Engineer: An aspartate lies on a strand at the centre of this site, with both acidic and hydrophobic neighbours. It belongs to an anti-sigma factor antagonist from Desulfonatronospira.

The target sequence is: MERVHIEDKGNMLIVDISREMTMEIVDDLKKEFEDLFSRPWQVMALDLSGVAFMDSAGIGFVTALNNRSLQEGRKFCLLNPSEQVIKTLKLVNLWDLFATYPSLEEISRSLNLEQS

The starting antibody Fv is: VH: DVQLQESGPSLVKPSQTLSLTCSVTGDSITNQRWSWIRKFPGNRLEYMGFVGQLGSTEYNPSLKSRISITRDTSKNQYYLDLNSVTTEDTATYYCANKFFDYWGQGTLVTVSA VL: DIVLTQSPATLSVTPGNSVSLSCRASQSVKDNLHWYQQKSHESPRLLIKYASTLMSGIPSRFSGSGSGTDFTLSINSVETEDFGMYFCQQNQYYPPTFGGGTKLEIK

In silico complex, binder last:
Amino acid sequence: MERVHIEDKGNMLIVDISREMTMEIVDDLKKEFEDLFSRPWQVMALDLSGVAFMDSAGIGFVTALNNRSLQEGRKFCLLNPSEQVIKTLKLVNLWDLFATYPSLEEISRSLNLEQS
Amino acid sequence: DVQLQESGPSLVKPSQTLSLTCSVTGDSITNQRWSWIRKFPGNRLEYMGFVGQLGSTEYNPSLKSRISITRDTSKNQYYLDLNSVTTEDTATYYCANKFFDYWGQGTLVTVSA
Amino acid sequence: DIVLTQSPATLSVTPGNSVSLSCRASQSVKDNLHWYQQKSHESPRLLIKYASTLMSGIPSRFSGSGSGTDFTLSINSVETEDFGMYFCQQNQYYPPTFGGGTKLEIK
Repeated sequence: MERVHIEDKGNMLIVDISREMTMEIVDDLKKEFEDLFSRPWQVMALDLSGVAFMDSAGIGFVTALNNRSLQEGRKFCLLNPSEQVIKTLKLVNLWDLFATYPSLEEISRSLNLEQS
Repeated sequence: DVQLQESGPSLVKPSQTLSLTCSVTGDSITNQRWSWIRKFPGNRLEYMGFVGQLGSTEYNPSLKSRISITRDTSKNQYYLDLNSVTTEDTATYYCANKFFDYWGQGTLVTVSA
Repeated sequence: DIVLTQSPATLSVTPGNSVSLSCRASQSVKDNLHWYQQKSHESPRLLIKYASTLMSGIPSRFSGSGSGTDFTLSINSVETEDFGMYFCQQNQYYPPTFGGGTKLEIK
């Protein structure tokens, strides 16, 4: 899925969104939602570097990923969100809900993925 | 801004391995997927494959048995190896980012005896 | 693989006139169809992403339309700098594929 790319290696799953997170895109992502959690990852990083805009459907989906990850004892984080996405999450008081990192290296260091 | 630059030999003999380097500046190669694309004489473009942020690869099925894409994160470079080349592999080879909005200049590789 | 068929293969136009370039997909690619310009001795330049979204820095005389299988790139009042090759590219199904191109040349 070229709007969504999944890289699954080791303990990490990168979900790379290449487009604005609106209702149409979220509907496509929901079809893959159960597949994402069927995989054996321990850290899911949602790469938002290609996302310039997120509406309420997108916010809801990101929140659902975070909540499901926590329920299963797994970690979830945002990777490289744009300034506009950050502002949107702050506006709706959800920014502090998510662990956020500017790069894969920062994720690895913060979560001790390769050293523990 | 991201910049990409291809380098490698311009002439390769049939049956040999074509090996190219893409040097990336302006961003870490661990921050995107990075691709190889080639343009044949006659203007036909072919996507070849990519290396991902975690180092995994995906290849065009048409090249699967012959292609290898690797990277060296310490040099911020990624590489193309195309095995067992023939004259039909003569093309201009481009490196590109995940959205194909940044391309290298391209390098012409001629496969000839 | 998804086949993208571009027509015409060559389009001759007098500067100032408007043109439309066609791209047809062998099956629906939704709106995941992108347009590139390539001038002689240059790398491809992304003009339009997702059928109709104009990239930053691209003149407003360029526009794109279509969805599913039929797509059009329009250039209003062609300028001399617009001559070159135009390619469509789909990213809905792996592998990404390109159309055969339309050459836009001076009449």

How should I read the effect of each mutation?

Analyst: Every structure and every effect on binding here comes from computation, not experiment. Each step is compared with the reference, the best design so far. Numbering is sequential along each chain. Binder residues carry VH or VL, and the others, like that aspartate, Asp16, are the target's.

Engineer: Start with VL Asn32Asp in CDR-L1. The asparagine only grazes Glu2.

Analyst: It is predicted to be beneficial and becomes the reference. The aspartate just brushes Arg3, so contacts explain little, though a negative charge may suit that basic neighbour.

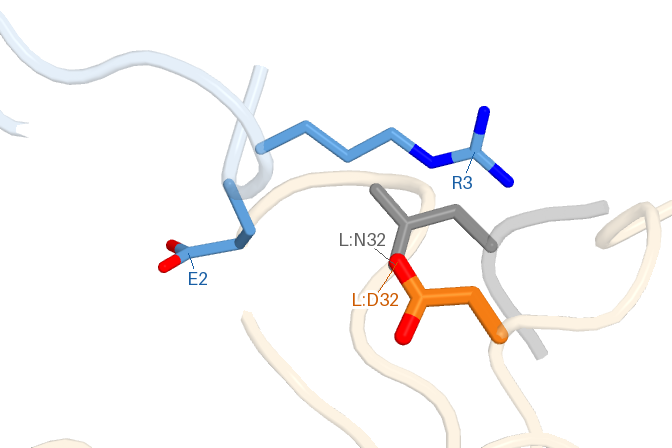
VL Asn32Asp near Glu2 and Arg3, with the old side chain gray, the new one orange and target residues blue. The close-ups each come from a single predicted structure, whose polar contacts are dashed; a bond that most other predictions lack is treated as absent in the text.

Engineer: What about VH Arg33Leu with VH Gly52Glu? The CDR-H1 arginine forms salt bridges with Glu2 and Asp16 and rests against His5. The CDR-H2 glycine skims Glu7.

Analyst: Together they are predicted to be strongly deleterious. No reliable binding arrangement emerges. Lost salt bridges or an acid beside Glu7 could each be responsible.

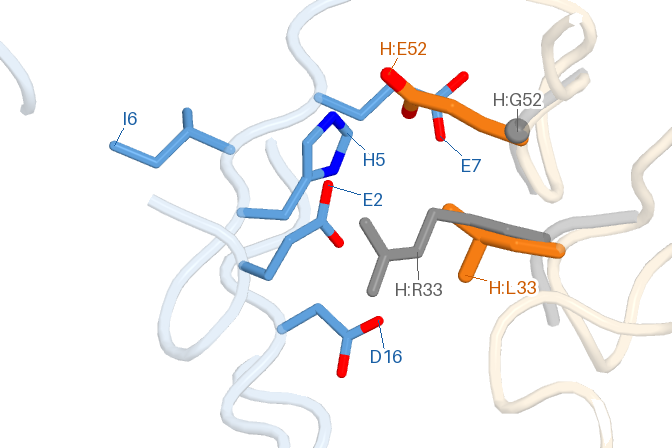
VH Arg33Leu and Gly52Glu overlaid on the reference pose, with Glu2, His5, Glu7 and Asp16.

Engineer: And VH Gly55Lys? That glycine makes a backbone hydrogen bond to Glu7.

Analyst: The change is predicted to be deleterious. Lysine keeps the bond and reaches Ser116, but VH Leu54 loses its backbone bond to Lys9, and VL Asn91 leaves Glu2. A side chain here may distort the loop.

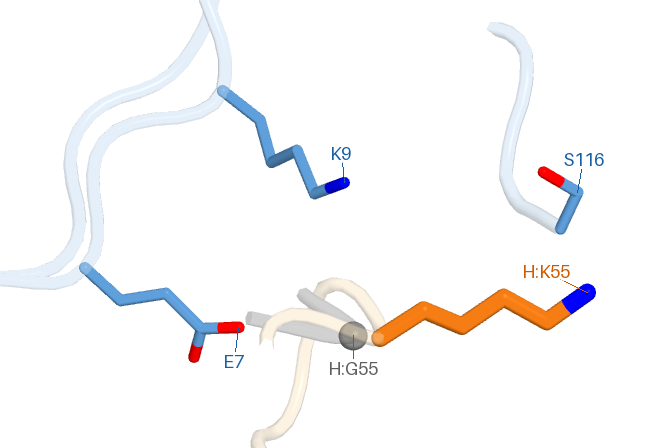
VH Gly55Lys with Glu7, Lys9 and Ser116.

Engineer: Next is VH Leu54Phe. The leucine nestles among Glu7, Lys9, Met12, Ile14 and Leu104, with backbone bonds to Glu7 and Lys9.

Analyst: A strongly deleterious effect is predicted, and the binder's placement becomes uncertain. The ring is probably too bulky for this hydrophobic recess.

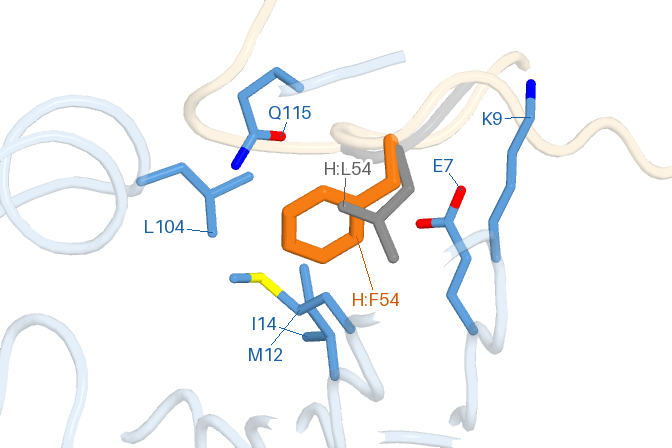
VH Leu54Phe overlaid on the reference pose, with Glu7, Lys9, Met12, Ile14 and Leu104.

Engineer: In CDR-L2, VL Tyr50 lies against Arg19. How does Tyr50Arg fare?

Analyst: It is predicted to be strongly deleterious. The arginine gains a salt bridge to Glu20 but still lies against Arg19, where repulsion likely outweighs that gain.

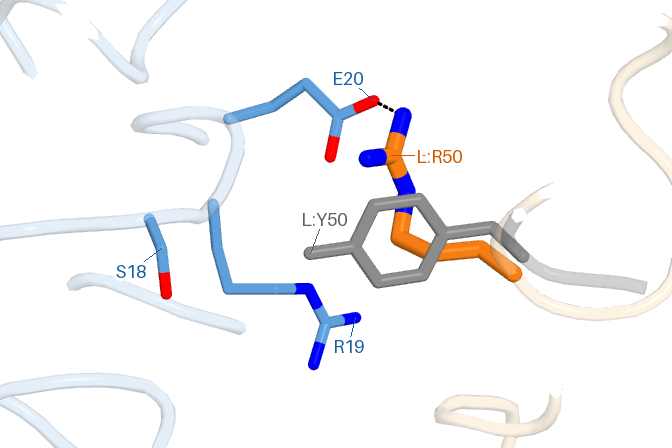
VL Tyr50Arg with Ser18, Arg19 and Glu20.

Engineer: Take VH Gly52Asn alone, at the glycine that skims Glu7.

Analyst: This is predicted to be strongly deleterious, with no dependable model of the complex. Even a neutral replacement fares badly, so the position may lack room or need glycine's backbone freedom.

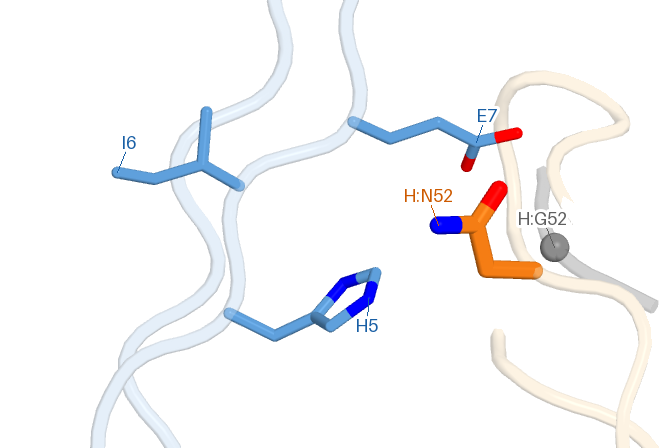
VH Gly52Asn overlaid on the reference pose, with His5, Ile6 and Glu7.

Engineer: What does VL Asn91His do in CDR-L3, where the asparagine contacts Glu2?

Analyst: It is predicted to be neutral, so the reference stands. Histidine touches Met1 and hydrogen-bonds to its backbone, apparently an even trade for the Glu2 contact.

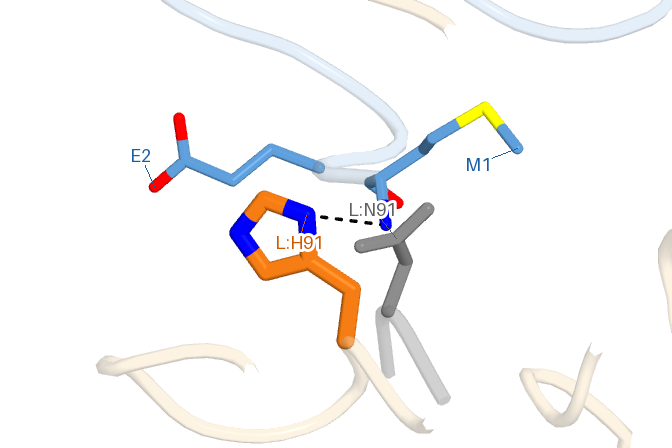
VL Asn91His with Met1 and Glu2.

Engineer: Consider VH Gly55Arg with VH Ser56His. Both original residues make backbone bonds to Glu7, and the serine adds a side-chain hydrogen bond and close contact.

Analyst: The pair is predicted to be strongly deleterious, and the binder finds no convincing position. Larger side chains may disrupt the pairing with the target's strand, though neither mutation can be singled out.

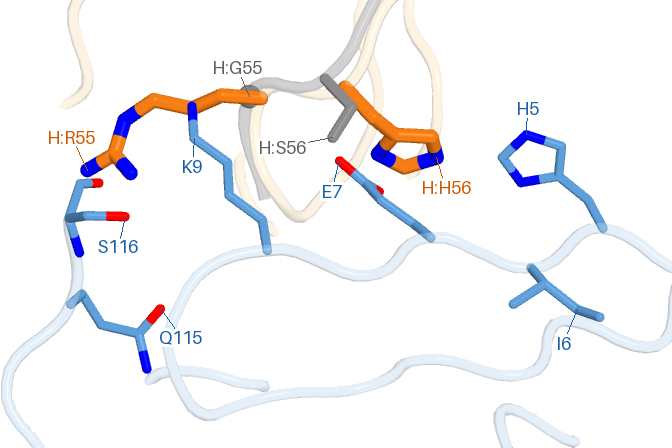
VH Gly55Arg and Ser56His overlaid on the reference pose, with His5, Glu7 and Lys9.

Engineer: How about VH Leu54Glu, at the leucine beside Met12, Ile14 and Leu104?

Analyst: The prediction is strongly deleterious, with the binding geometry unresolved. Burying a carboxylate among hydrophobic side chains is probably costly, even with Lys9 nearby.

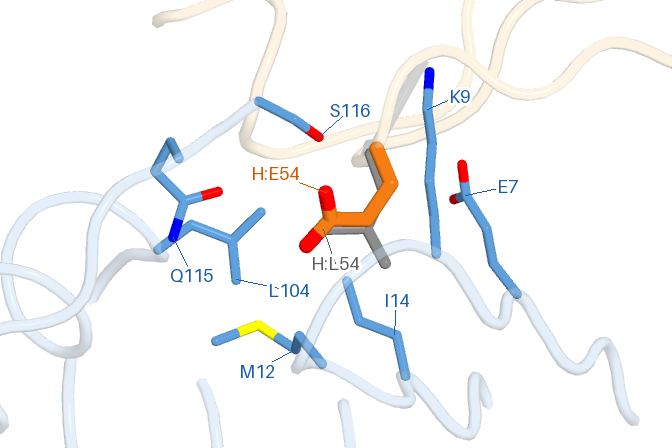
VH Leu54Glu overlaid on the reference pose, with Lys9, Met12, Ile14 and Leu104.

Engineer: And VH Ser56Thr, at the serine bonded to Glu7?

Analyst: That is predicted to be neutral and is not carried forward. Threonine preserves the Glu7 bonds and also touches Lys9. Keeping a small hydroxyl-bearing side chain seems sufficient.

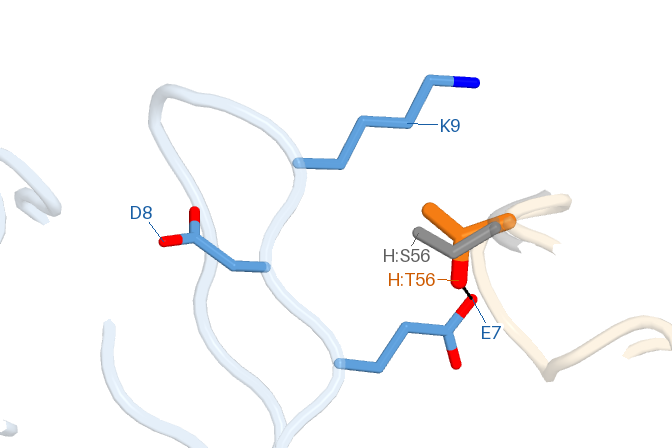
VH Ser56Thr with Glu7, Asp8 and Lys9.

Engineer: Now VH Arg33Glu with VL Tyr94Glu. The arginine pairs with Glu2 and Asp16 and touches His5, while the tyrosine has only a glancing contact with Glu2.

Analyst: This combination is predicted to be strongly deleterious and yields no trustworthy complex. Both mutations aim acids at an acidic patch, so repulsion is plausible, but their shares are unknown.

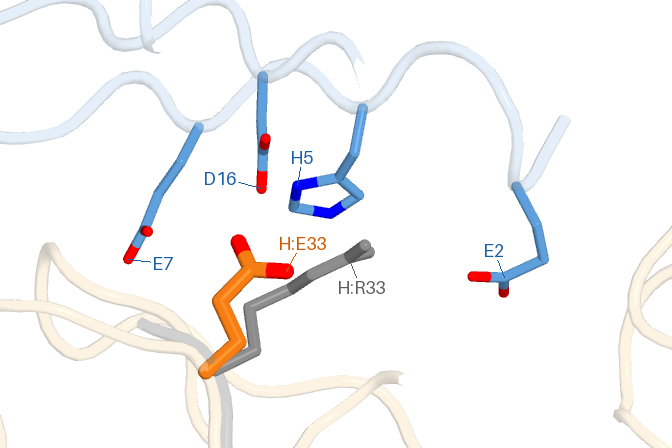
VH Arg33Glu overlaid on the reference pose, with Glu2, His5, Glu7 and Asp16.

Engineer: What of VL Tyr50Trp, at the ring lying against Arg19?

Analyst: It is predicted to be beneficial and joins the reference. Tryptophan retains Arg19 and extends to Met1 and Arg3. Its broad, uncharged face probably suits the methionine and the flat, cationic ends of the arginines.

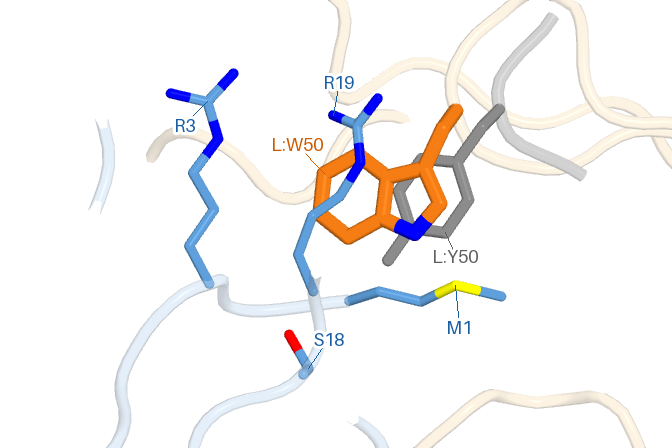
VL Tyr50Trp with Met1, Arg3, Ser18 and Arg19.

Engineer: On this reference, what does VH Leu54Phe do? The leucine still sits among Glu7, Lys9, Met12, Ile14 and Leu104.

Analyst: Again it is predicted to be strongly deleterious, with no credible placement. The VL change evidently does nothing to accommodate a ring here.

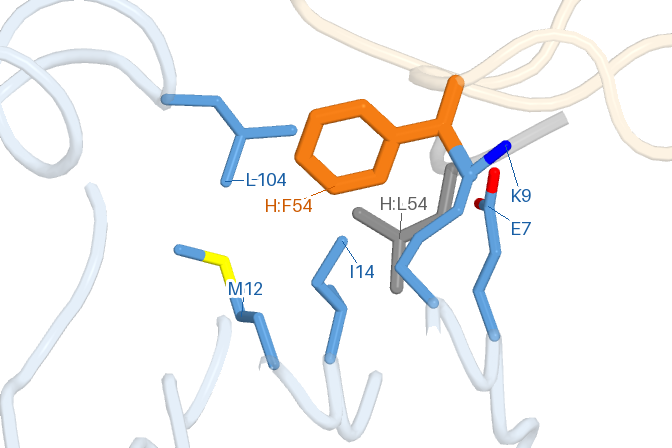
VH Leu54Phe with Glu7, Lys9, Met12, Ile14 and Leu104.

Engineer: Take VL Trp50Glu with VL Asn91Met. The tryptophan covers Met1, Arg3 and Arg19, and the asparagine touches Met1 and Glu2.

Analyst: Jointly they are predicted to be deleterious. The glutamate forms a salt bridge with Arg19 but gives up Met1 and Arg3, and the methionine retains only Met1. VH Lys98 also loses its hydrogen bond to Ser49. The charge pair may not repay the lost surface, though either mutation could contribute.

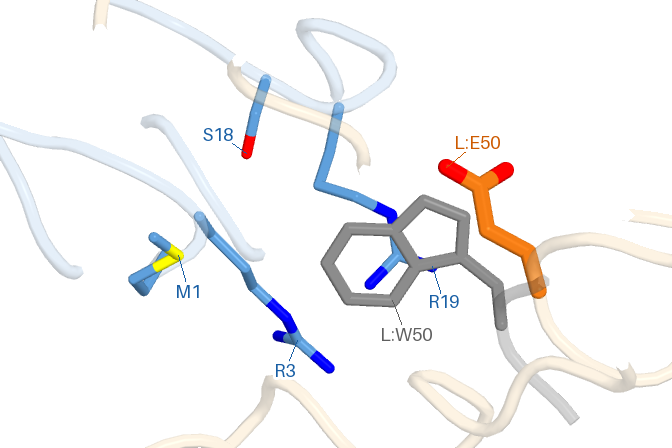
VL Trp50Glu with Met1, Arg3, Ser18 and Arg19.

Engineer: What about VH Gln53Tyr with VH Lys98Arg? The glutamine touches Ile14 and makes a backbone bond to Glu7. The CDR-H3 lysine pairs with Asp16 and hydrogen-bonds to Ser49.

Analyst: The two are predicted to be beneficial, and both enter the reference. Tyrosine keeps the Glu7 bond, lies against Ile14 and Leu79, and hydrogen-bonds to Asp16 and Asp47. Arginine forms salt bridges with both aspartates and bonds to Ser18, Ser49 and the Ile17 backbone. VH Asn31 gains Ser103 and Leu104, while VH Phe99 loses Ser18. A hydroxyl-tipped ring and a guanidinium seem suited to acids bordered by hydrophobic residues, but the credit cannot be divided.

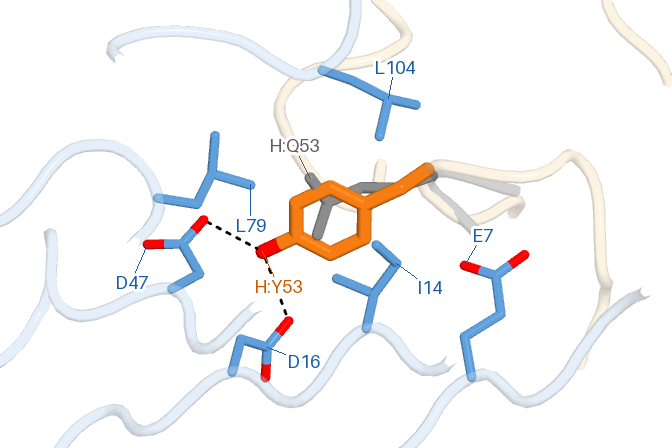
VH Gln53Tyr with Glu7, Ile14, Asp16, Asp47 and Leu79.

Engineer: Then VL Trp50Tyr, restoring the original residue. The tryptophan covers Met1, Arg3 and Arg19 and now bonds to the Ser18 backbone.

Analyst: The reversion is predicted to be strongly deleterious. The binder shifts, leaving the tyrosine against Ala52. VH Arg33 trades Glu2 and His5 for Asp47, and VH Asn31 loses its bond to Leu104. Tyrosine did reach Arg19 in earlier designs, so the larger ring may be especially important as an anchor in this background.

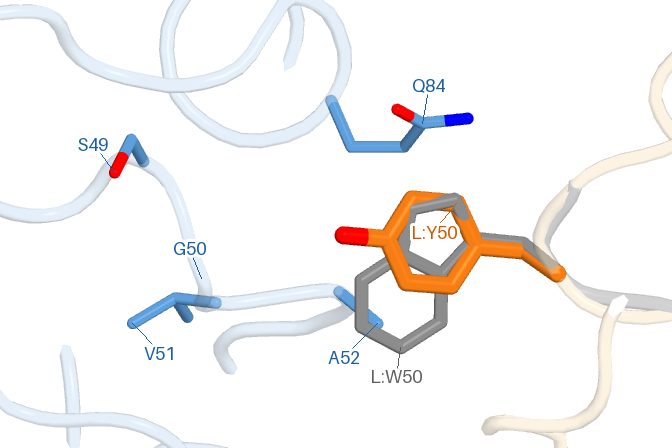
VL Trp50Tyr with the earlier binder overlaid on the new pose, near Ser49, Gly50, Val51 and Ala52.

Engineer: And VL Asn91Ser? The asparagine now bonds to the Met1 backbone and touches Met1 and Glu2.

Analyst: A beneficial effect is predicted, making this the reference. Serine keeps the Met1 interactions and drops Glu2, while VL Asp32 gains a salt bridge to Arg3. However, VL Lys49 leaves Met1, and VH Glu58 comes close to the like-charged Glu2. The smaller residue may let the target's N-terminus settle, but the contacts give no clear explanation.

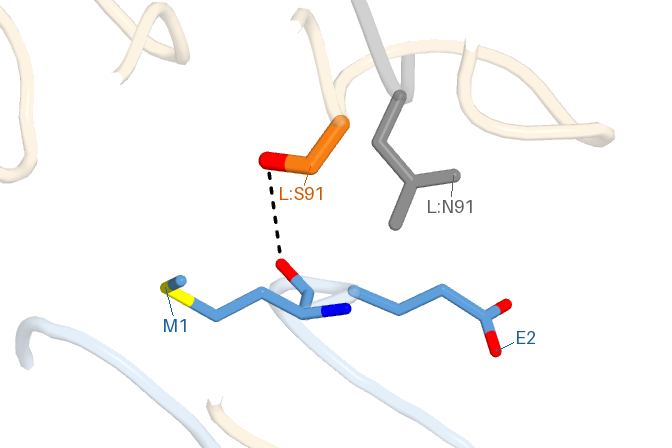
VL Asn91Ser with Met1 and Glu2.

Engineer: What happens with VH Tyr53Ala and VH Arg98Lys? Both current residues engage Asp16 and Asp47. The tyrosine also contacts Ile14 and Leu79, and the arginine Ile17 and Ser18.

Analyst: They are predicted to be strongly deleterious. Alanine keeps only the backbone bond to Glu7. Lysine retains both salt bridges but exchanges the Ile17 and Ser18 bonds for Ser49, and VH Thr30 loses Leu104. Charge pairing alone seems insufficient, although the mutations' effects are not separated.

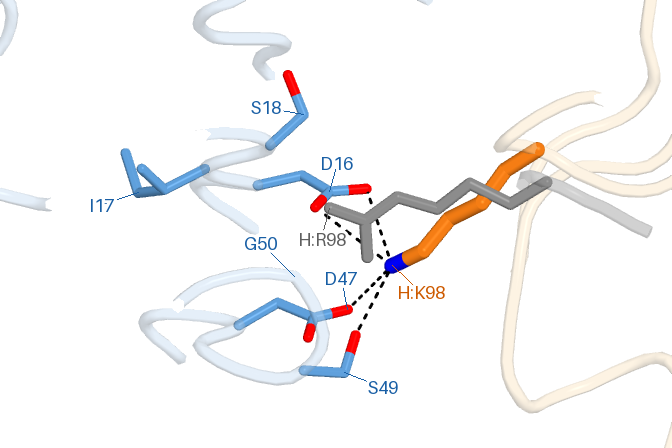
VH Arg98Lys with Asp16, Ile17, Ser18, Asp47 and Ser49.

Engineer: Which design comes out best overall?

Analyst: The one with VH Gln53Tyr and Lys98Arg plus VL Asn32Asp, Tyr50Trp and Asn91Ser. It is predicted to bind far better than the start, with a confidently modelled interface.

Its sequence is: VH: DVQLQESGPSLVKPSQTLSLTCSVTGDSITNQRWSWIRKFPGNRLEYMGFVGYLGSTEYNPSLKSRISITRDTSKNQYYLDLNSVTTEDTATYYCANRFFDYWGQGTLVTVSA VL: DIVLTQSPATLSVTPGNSVSLSCRASQSVKDDLHWYQQKSHESPRLLIKWASTLMSGIPSRFSGSGSGTDFTLSINSVETEDFGMYFCQQSQYYPPTFGGGTKLEIK

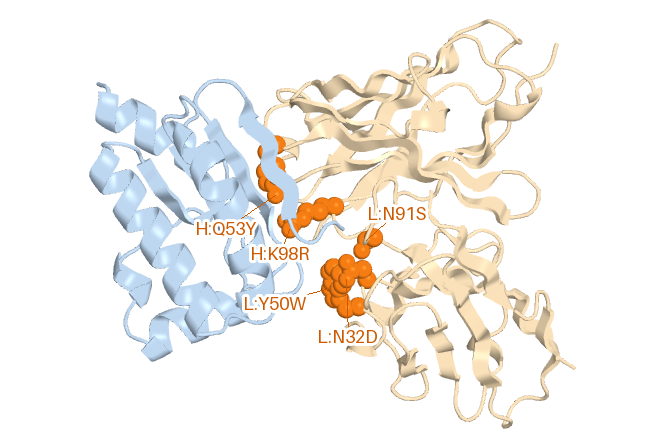
The final complex, with the target pale blue, the binder pale orange and side chains that differ from the start as orange spheres.

Engineer: So what does this target want from a binder?

Analyst: The predictions favor a close fit of CDR-H2 along the strand bearing Glu7 and Lys9. That means glycine at VH 52 and 55, serine or threonine at VH 56, and leucine at VH 54 against Met12 and Ile14. Around Asp16, they favor tyrosine at VH 53 together with arginine at VH 98, plus the arginine retained at VH 33, though these positions were only changed in paired mutations. At Met1, Arg3 and Arg19, they favor tryptophan at VL 50, aspartate at VL 32 and a small polar serine at VL 91.

They disfavor side chains on those glycines, a ring or an acid at VH 54, acids facing Glu2 and Asp16, and a positive charge at VL 50 against Arg19.